Scientist: The target is bacterial translation initiation factor IF-1: MAKDAIKIRAKVKEIYSTDEYLVTLESGQDIKANISGKMRVNRIRILPGDEVDVELSPYNLQRGRITYRHNR

The starting antibody Fv is: VH: QVQLVQSGAEVKKPGSSVKVSCKSSGGSLLDARLSWVRQAPGQGLDWMGGIIPMILYIAYAQKFQGRVTISADIFSNTAYMELNSLTSEDTAVYFCARSNISNQSIYYDVWGQGTTVTVSS VL: QSALTQPPAVSGTPGQRVTISCSGSDSKIADLDINWYQQFPGTAPKLLIYSNNKRPSVVPDRFSGSKSGTSASLAISGLQSEDEAEYYCAALIDALTTLVFGGGTQLTVL

Computed backbone of the complex, before any changes:
Amino acid sequence: MAKDAIKIRAKVKEIYSTDEYLVTLESGQDIKANISGKMRVNRIRILPGDEVDVELSPYNLQRGRITYRHNR
Amino acid sequence: QVQLVQSGAEVKKPGSSVKVSCKSSGGSLLDARLSWVRQAPGQGLDWMGGIIPMILYIAYAQKFQGRVTISADIFSNTAYMELNSLTSEDTAVYFCARSNISNQSIYYDVWGQGTTVTVSS
Amino acid sequence: QSALTQPPAVSGTPGQRVTISCSGSDSKIADLDINWYQQFPGTAPKLLIYSNNKRPSVVPDRFSGSKSGTSASLAISGLQSEDEAEYYCAALIDALTTLVFGGGTQLTVL
Repeated sequence: MAKDAIKIRAKVKEIYSTDEYLVTLESGQDIKANISGKMRVNRIRILPGDEVDVELSPYNLQRGRITYRHNR
Repeated sequence: QVQLVQSGAEVKKPGSSVKVSCKSSGGSLLDARLSWVRQAPGQGLDWMGGIIPMILYIAYAQKFQGRVTISADIFSNTAYMELNSLTSEDTAVYFCARSNISNQSIYYDVWGQGTTVTVSS
Repeated sequence: QSALTQPPAVSGTPGQRVTISCSGSDSKIADLDINWYQQFPGTAPKLLIYSNNKRPSVVPDRFSGSKSGTSASLAISGLQSEDEAEYYCAALIDALTTLVFGGGTQLTVL
């Protein structure tokens, strides 16, 4: 459920679209991630090199949801 | 395919520590959930803790919390379990077990051969 | 952590069907995946059943699993002498790494 979501820090590597990104985890692994609806509503722009918070489902560790962008 | 090969048997004195290794071949630990399970002579299976290296996640069973340290070295593709403050009750076979993180469900289908640790007083 | 209760021993004769039960004292077992493991003396456990009722391709179809409420069952049909082993149920307590094992059931083939 949402309570079981894993929250981790990642770095944006590539932008595929306004909603889809490639991010690098601290482990060095790259995963695809979508921007959260809250961030889209707040018009948060994400660029390569940005540090972000990503939520992962324990049942799908290879895809995440970006929920926060840290200051540059 | 994926295999787990554990370090050899150990004989330890009470109060000492043991560090068991679990080397993965045929697959990266970055693709794995890995657990440590022990079995005392004539006893059942006892989950000790686990690690998911891709997300830097580690968990320990409550009864071992504070005595066990689980780690992984991605460069050598080897996981470790260290158990401190050994007593004779820690005499057991220690197994590592692997689940692929890309599976749609979680199950441990690859097991190491086991490492016998004997703690003699 | 939930306790899983298995009978300590079951027996059967070749060709028969035997079942091994696994019950929990916690209502959360109904929401958990149950796995089953087979273990011969001196060897590592081998996965027989995952996700309550799914079987790895290398496991014969005479092994089957089911779950209802807070109880799970492993069934072995066409019992063979080589099925004599210890059998463990296990619950995945979280969707990460954590397992709880039942106490094990020794199956004897008479």

Colleague: All structures and binding effects here are model predictions, not experimental findings.

Scientist: Numbering each chain sequentially, the first mutant has heavy chain (HC) Ile101 to Thr and Asn103 to Val. Ile101 packs against target Leu61, and Asn103 grazes target Tyr59. What happens?

Colleague: The pair is predicted to stabilize the complex and becomes the incumbent, the best design so far. Thr101 still packs on Leu61 and adds a backbone-to-backbone hydrogen bond with it, while Val103 stays peripheral. That bond may help, but neither mutation is isolated.

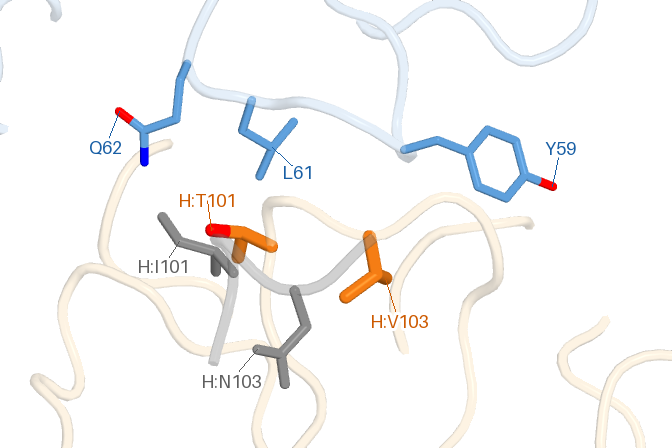
HC Ile101 to Thr and Asn103 to Val near target Tyr59, Leu61 and Gln62, with old side chains gray, new ones orange and target residues blue. Dashes in these pictures mark polar contacts in a single prediction; a bond that most other predictions lack is treated as absent in the text.

Scientist: What about HC Ile55 to Tyr with Leu56 to Tyr? Ile55 rests on target Ile6, and Leu56 on target Glu26 and Ser27.

Colleague: They are predicted to destabilize the complex severely, so the incumbent stays. No reliable pose emerges; two aromatic rings may be too bulky here.

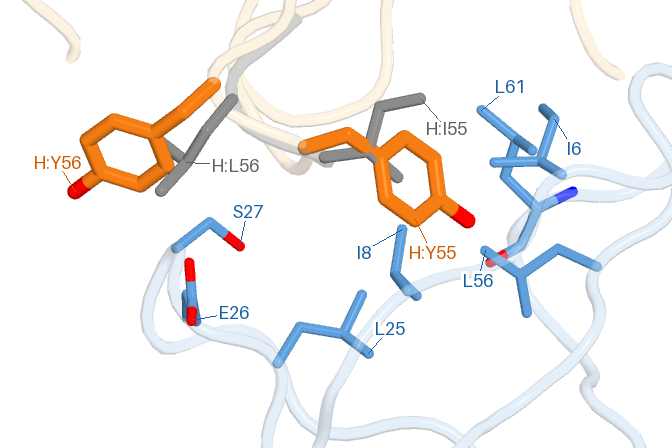
Both HC tyrosines, overlaid on the earlier pose, near target Ile6, Glu26 and Ser27.

Scientist: And HC Thr101 to Val with Val103 to Asn? Thr101 bonds to target Leu61, while Val103 skims target Tyr59 and Asn60.

Colleague: Predicted stability hardly changes, and the incumbent remains. Val101 keeps the packing without the hydrogen bond, and Asn103 grazes Tyr59. Either the bond matters little or the mutations offset each other.

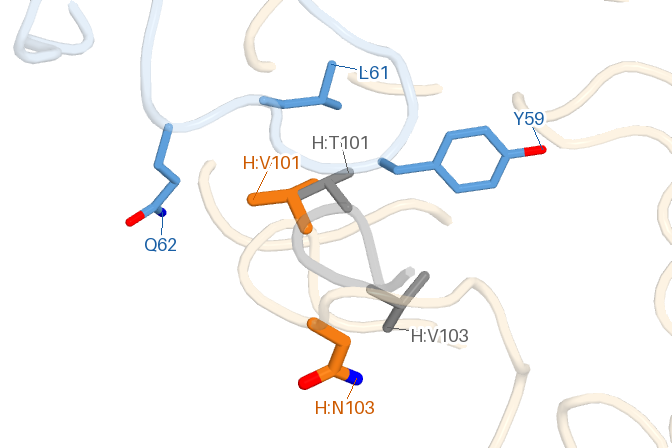
HC Thr101 to Val and Val103 to Asn near target Tyr59, Leu61 and Gln62.

Scientist: Next come HC Asp31 to Gly and Leu56 to Asp. Asp31 brushes target Gln62, and Leu56 lies against target Glu26 and Ser27.

Colleague: This mutant is predicted to destabilize the complex and is dropped. Asp56 packs on Ser27 and hydrogen-bonds to its backbone, but Gly31 has no steady contact and HC Thr101 loses its bond. A carboxylate near Glu26 may be unfavorable, or glycine may loosen its loop.

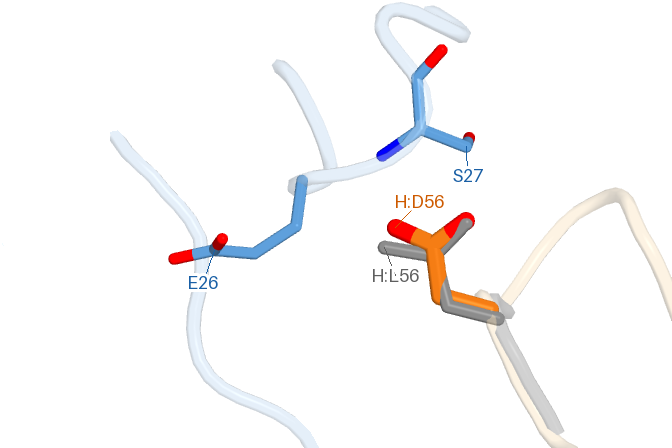
HC Leu56 to Asp beside target Glu26 and Ser27.

Scientist: How does HC Gln104 to Lys fare? The glutamine just reaches target Tyr59.

Colleague: It is predicted to leave stability about the same and isn't kept. Lysine touches Tyr59 just as lightly, so its charge apparently finds no partner.

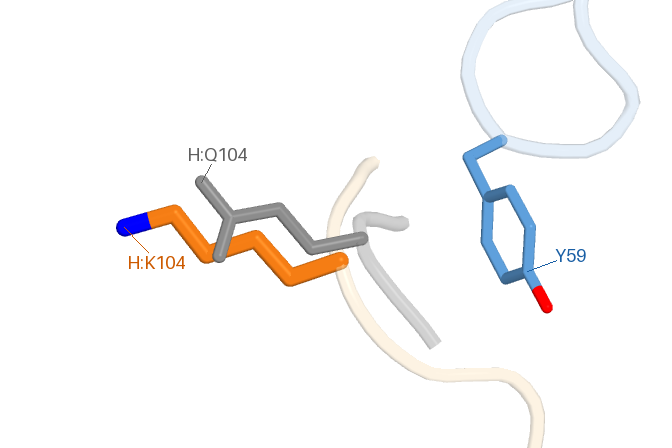
HC Gln104 to Lys beside target Tyr59.

Scientist: Take HC Leu56 to His, at the contact with target Glu26 and Ser27.

Colleague: Histidine is predicted to destabilize the complex, so leucine stays. It packs on the same two residues, so the contacts don't explain the loss. A rigid, polar ring may fit less well.

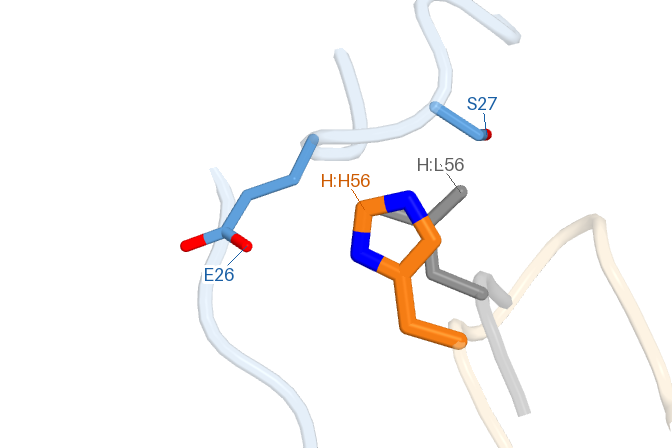
HC Leu56 to His beside target Glu26 and Ser27.

Scientist: Suppose HC Arg33 to His joins light chain (LC) Leu96 to Trp. Arg33 hydrogen-bonds to the backbone of target Pro58, and Leu96 packs on target Ile6.

Colleague: Together they are predicted to destabilize the complex sharply, and neither is kept. The pose becomes uncertain. Histidine may fall short of the backbone, or tryptophan may crowd Ile6.

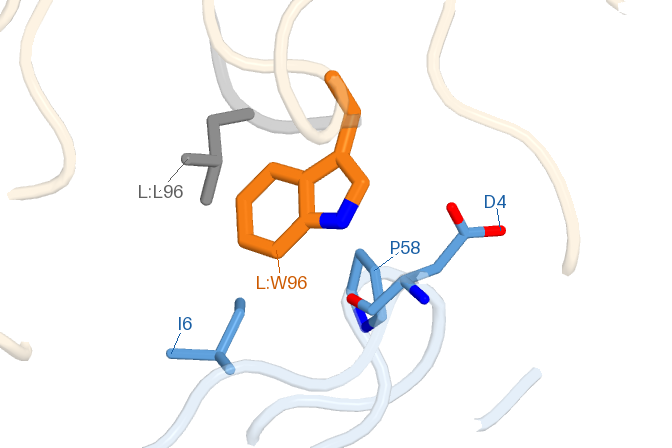
LC Leu96 to Trp, overlaid on the earlier pose, near target Asp4, Ile6 and Pro58.

Scientist: What of HC Arg33 to Met with Ile106 to Lys? Arg33 has that backbone bond, and Ile106 sits against target Pro58 and Tyr59.

Colleague: The combination is predicted to destabilize the complex, and the incumbent holds. Met33 makes no steady contact, Lys106 takes over bonding to the Pro58 backbone, and LC Leu96 gains packing on Pro58. That seemingly can't offset the lost isoleucine packing and HC Thr101 bond.

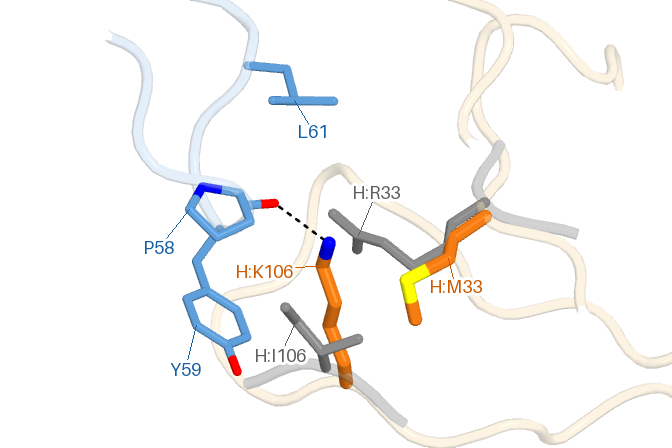
HC Ile106 to Lys and Arg33 to Met near target Pro58, Tyr59 and Leu61.

Scientist: And HC Ile106 to Lys alone, replacing that packing on target Pro58 and Tyr59?

Colleague: Alone it is predicted to destabilize the complex greatly, and is discarded. There is no dependable pose. The two rings probably favor a nonpolar neighbor, and with HC Arg33 present, two positive groups may compete for one backbone site.

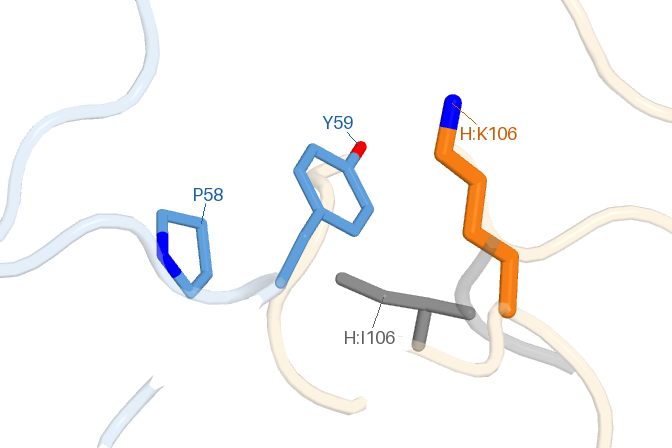
HC Ile106 to Lys beside target Pro58 and Tyr59.

Scientist: Consider HC Ile55 to Arg, where isoleucine meets target Ile6.

Colleague: Arginine is predicted to destabilize the complex badly, so isoleucine stays. No convincing pose forms, likely because a long, charged side chain suits this hydrophobic patch poorly.

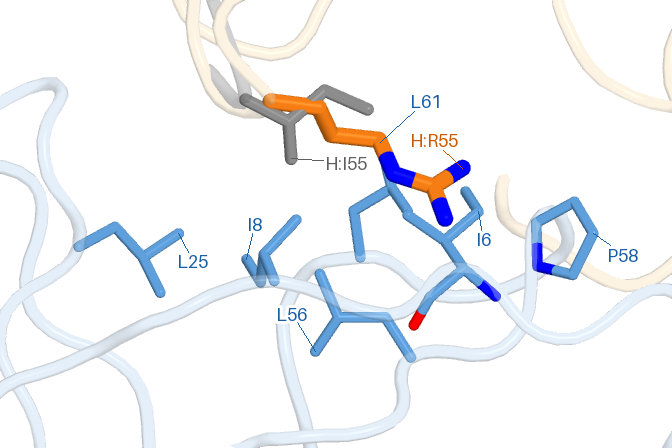
HC Ile55 to Arg, overlaid on the earlier pose, near target Ile6, Ile8, Leu25 and Leu56.

Scientist: What does HC Thr101 to Trp do? Threonine both packs on and bonds to target Leu61.

Colleague: Little changes in predicted stability, and the incumbent stands. Tryptophan leaves Leu61 and only brushes target Tyr59 and Gln62, suggesting that the threonine's bond is dispensable.

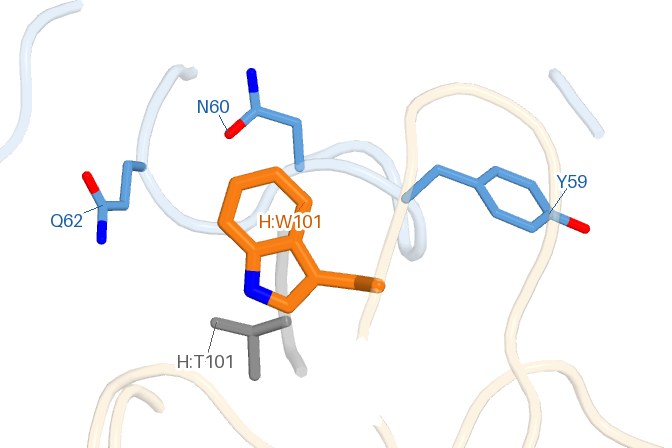
HC Thr101 to Trp, with the old binder overlaid on the new pose, near target Tyr59, Asn60 and Gln62.

Scientist: Now take HC Leu56 to Ala with Ser102 to Asn. Leu56 contacts target Glu26 and Ser27, and Ser102 skims target Tyr59, Asn60 and Gln62.

Colleague: These are predicted to stabilize the complex, giving a new incumbent. Ala56 keeps both contacts, Asn102 hydrogen-bonds to the backbone of target Leu61 while HC Thr101 loses its bond, and HC Ile55 gains packing on target Ile8. The smaller alanine may let its loop settle closer, though the credit can't be divided.

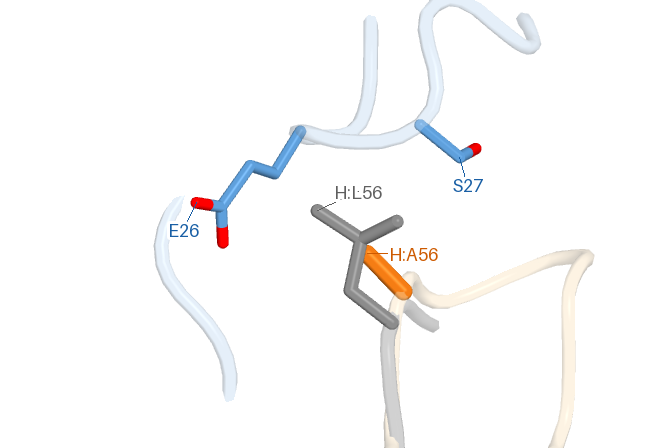
HC Leu56 to Ala beside target Glu26 and Ser27.

Scientist: What about HC Gln104 to Lys with LC Thr98 to Arg? Gln104 grazes target Tyr59, and Thr98 has no steady target contact.

Colleague: The mutant is predicted to destabilize the complex and is set aside. Lys104 still grazes Tyr59 and Arg98 finds no lasting partner, so the contacts leave this unexplained.

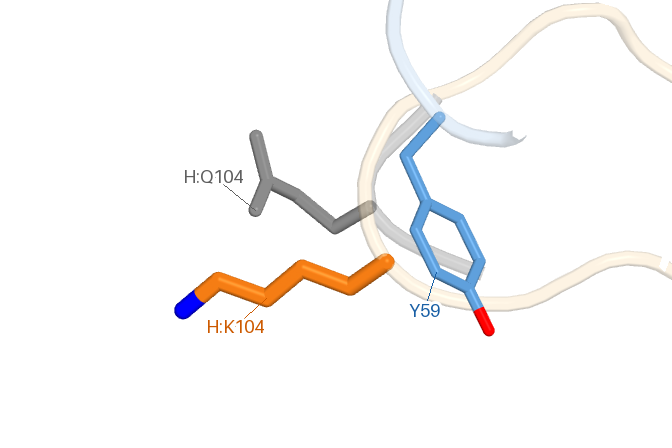
HC Gln104 to Lys next to target Tyr59.

Scientist: And HC Thr101 to Ala with LC Leu92 to Phe? Thr101 packs on target Leu61, while Leu92 makes no steady contact.

Colleague: They are predicted to destabilize the complex, so the incumbent remains. Ala101 only skims target Pro58, Tyr59 and Asn60, and Phe92 stays off the target. Lost Leu61 packing could matter, but tryptophan gave that up without cost, so small size or Phe92 may be responsible.

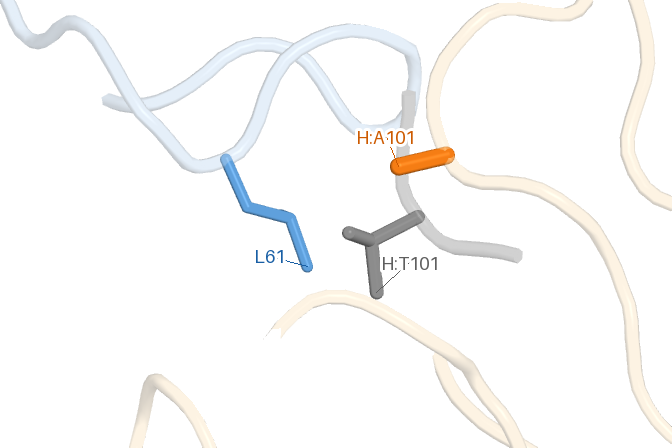
HC Thr101 to Ala beside target Leu61.

Scientist: How about HC Val103 to Asn alone? The valine lightly touches target Tyr59.

Colleague: Restoring asparagine is predicted to stabilize the complex, and this becomes the incumbent. Its contact is equally light and doesn't explain the gain. A polar side chain may suit this peripheral loop position.

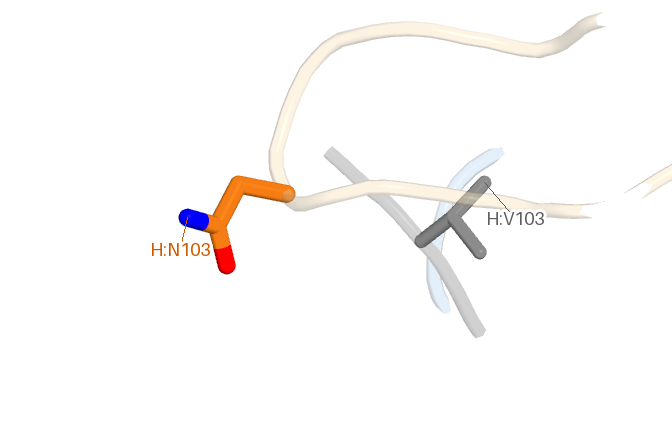
HC Val103 to Asn, with the old binder overlaid on the new pose and no target residue close enough to draw.

Scientist: Next are HC Leu30 to Trp and Gln104 to Lys. Leu30 packs on target Gln29, and the Gln104 backbone now hydrogen-bonds to target Tyr59.

Colleague: The pair is predicted to destabilize the complex heavily and is rejected. No trustworthy pose remains. Lysine was neutral in an earlier design, which points toward tryptophan's bulk, although position 104 has since gained a bond.

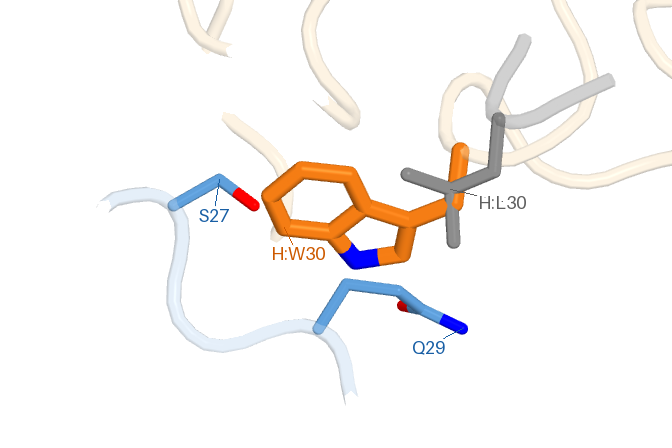
HC Leu30 to Trp near target Ser27 and Gln29.

Scientist: And HC Ser105 to Asn with Ile106 to Val? Ser105 brushes target Tyr59, and Ile106 packs on target Pro58 and Tyr59.

Colleague: These are predicted to destabilize the complex markedly, leaving the incumbent in place. The pose is unresolved. Valine may be too short to cover both rings, or asparagine may distort the loop.

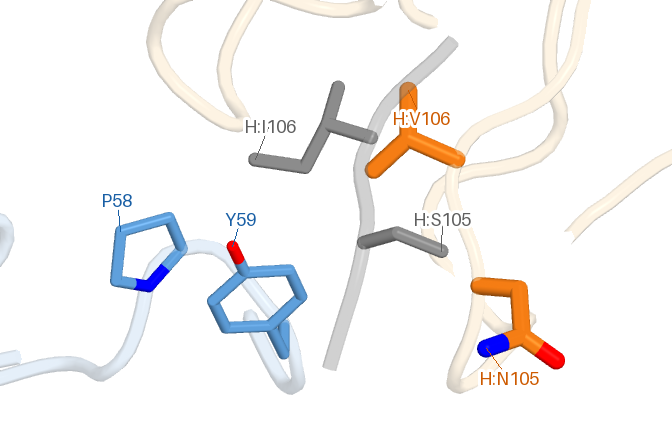
HC Ile106 to Val and Ser105 to Asn near target Pro58 and Tyr59.

Scientist: Which design is best overall?

Colleague: The one carrying HC Leu56 to Ala, Ile101 to Thr and Ser102 to Asn, with Asn103 restored. It is predicted to form a far more stable complex than the start, with moderate confidence in the interface: VH: QVQLVQSGAEVKKPGSSVKVSCKSSGGSLLDARLSWVRQAPGQGLDWMGGIIPMIAYIAYAQKFQGRVTISADIFSNTAYMELNSLTSEDTAVYFCARSNTNNQSIYYDVWGQGTTVTVSS VL: QSALTQPPAVSGTPGQRVTISCSGSDSKIADLDINWYQQFPGTAPKLLIYSNNKRPSVVPDRFSGSKSGTSASLAISGLQSEDEAEYYCAALIDALTTLVFGGGTQLTVL

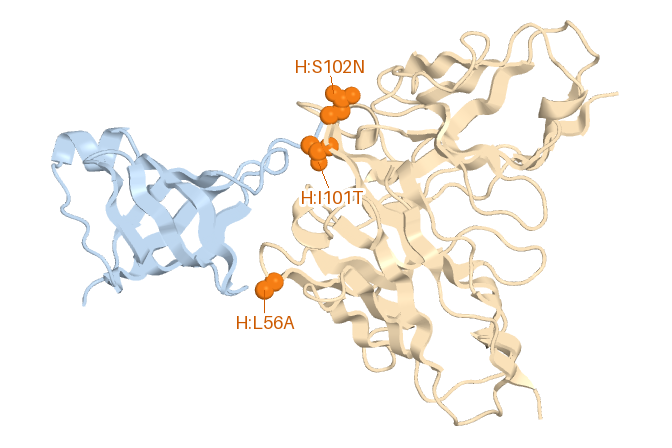
The final complex, with target pale blue, binder pale orange and side chains differing from the start as orange spheres.

Scientist: So what does this target want from a binder?

Colleague: The predictions favor medium-sized nonpolar side chains at the main contacts: HC Ile55 and LC Leu96 on target Ile6, HC Ile106 on target Pro58 and Tyr59, and HC Leu30 on target Gln29. HC Met54, never varied, covers target Leu25, Gln29 and Leu61. Hydrogen bonds complete the site, from HC Arg33 to the target's Pro58 backbone, HC Asp31 to target Gln62, and the HC Gln104 backbone to target Tyr59.

They also favor asparagine at HC 103 and, as a pair, alanine at HC 56 with asparagine at HC 102. HC 101 tolerates varied side chains. They disfavor positive charge at HC 55 or 106 and histidine at HC 56. Large aromatics at HC 30, 55 and 56 or LC 96 also look risky, though that evidence comes only from double mutants.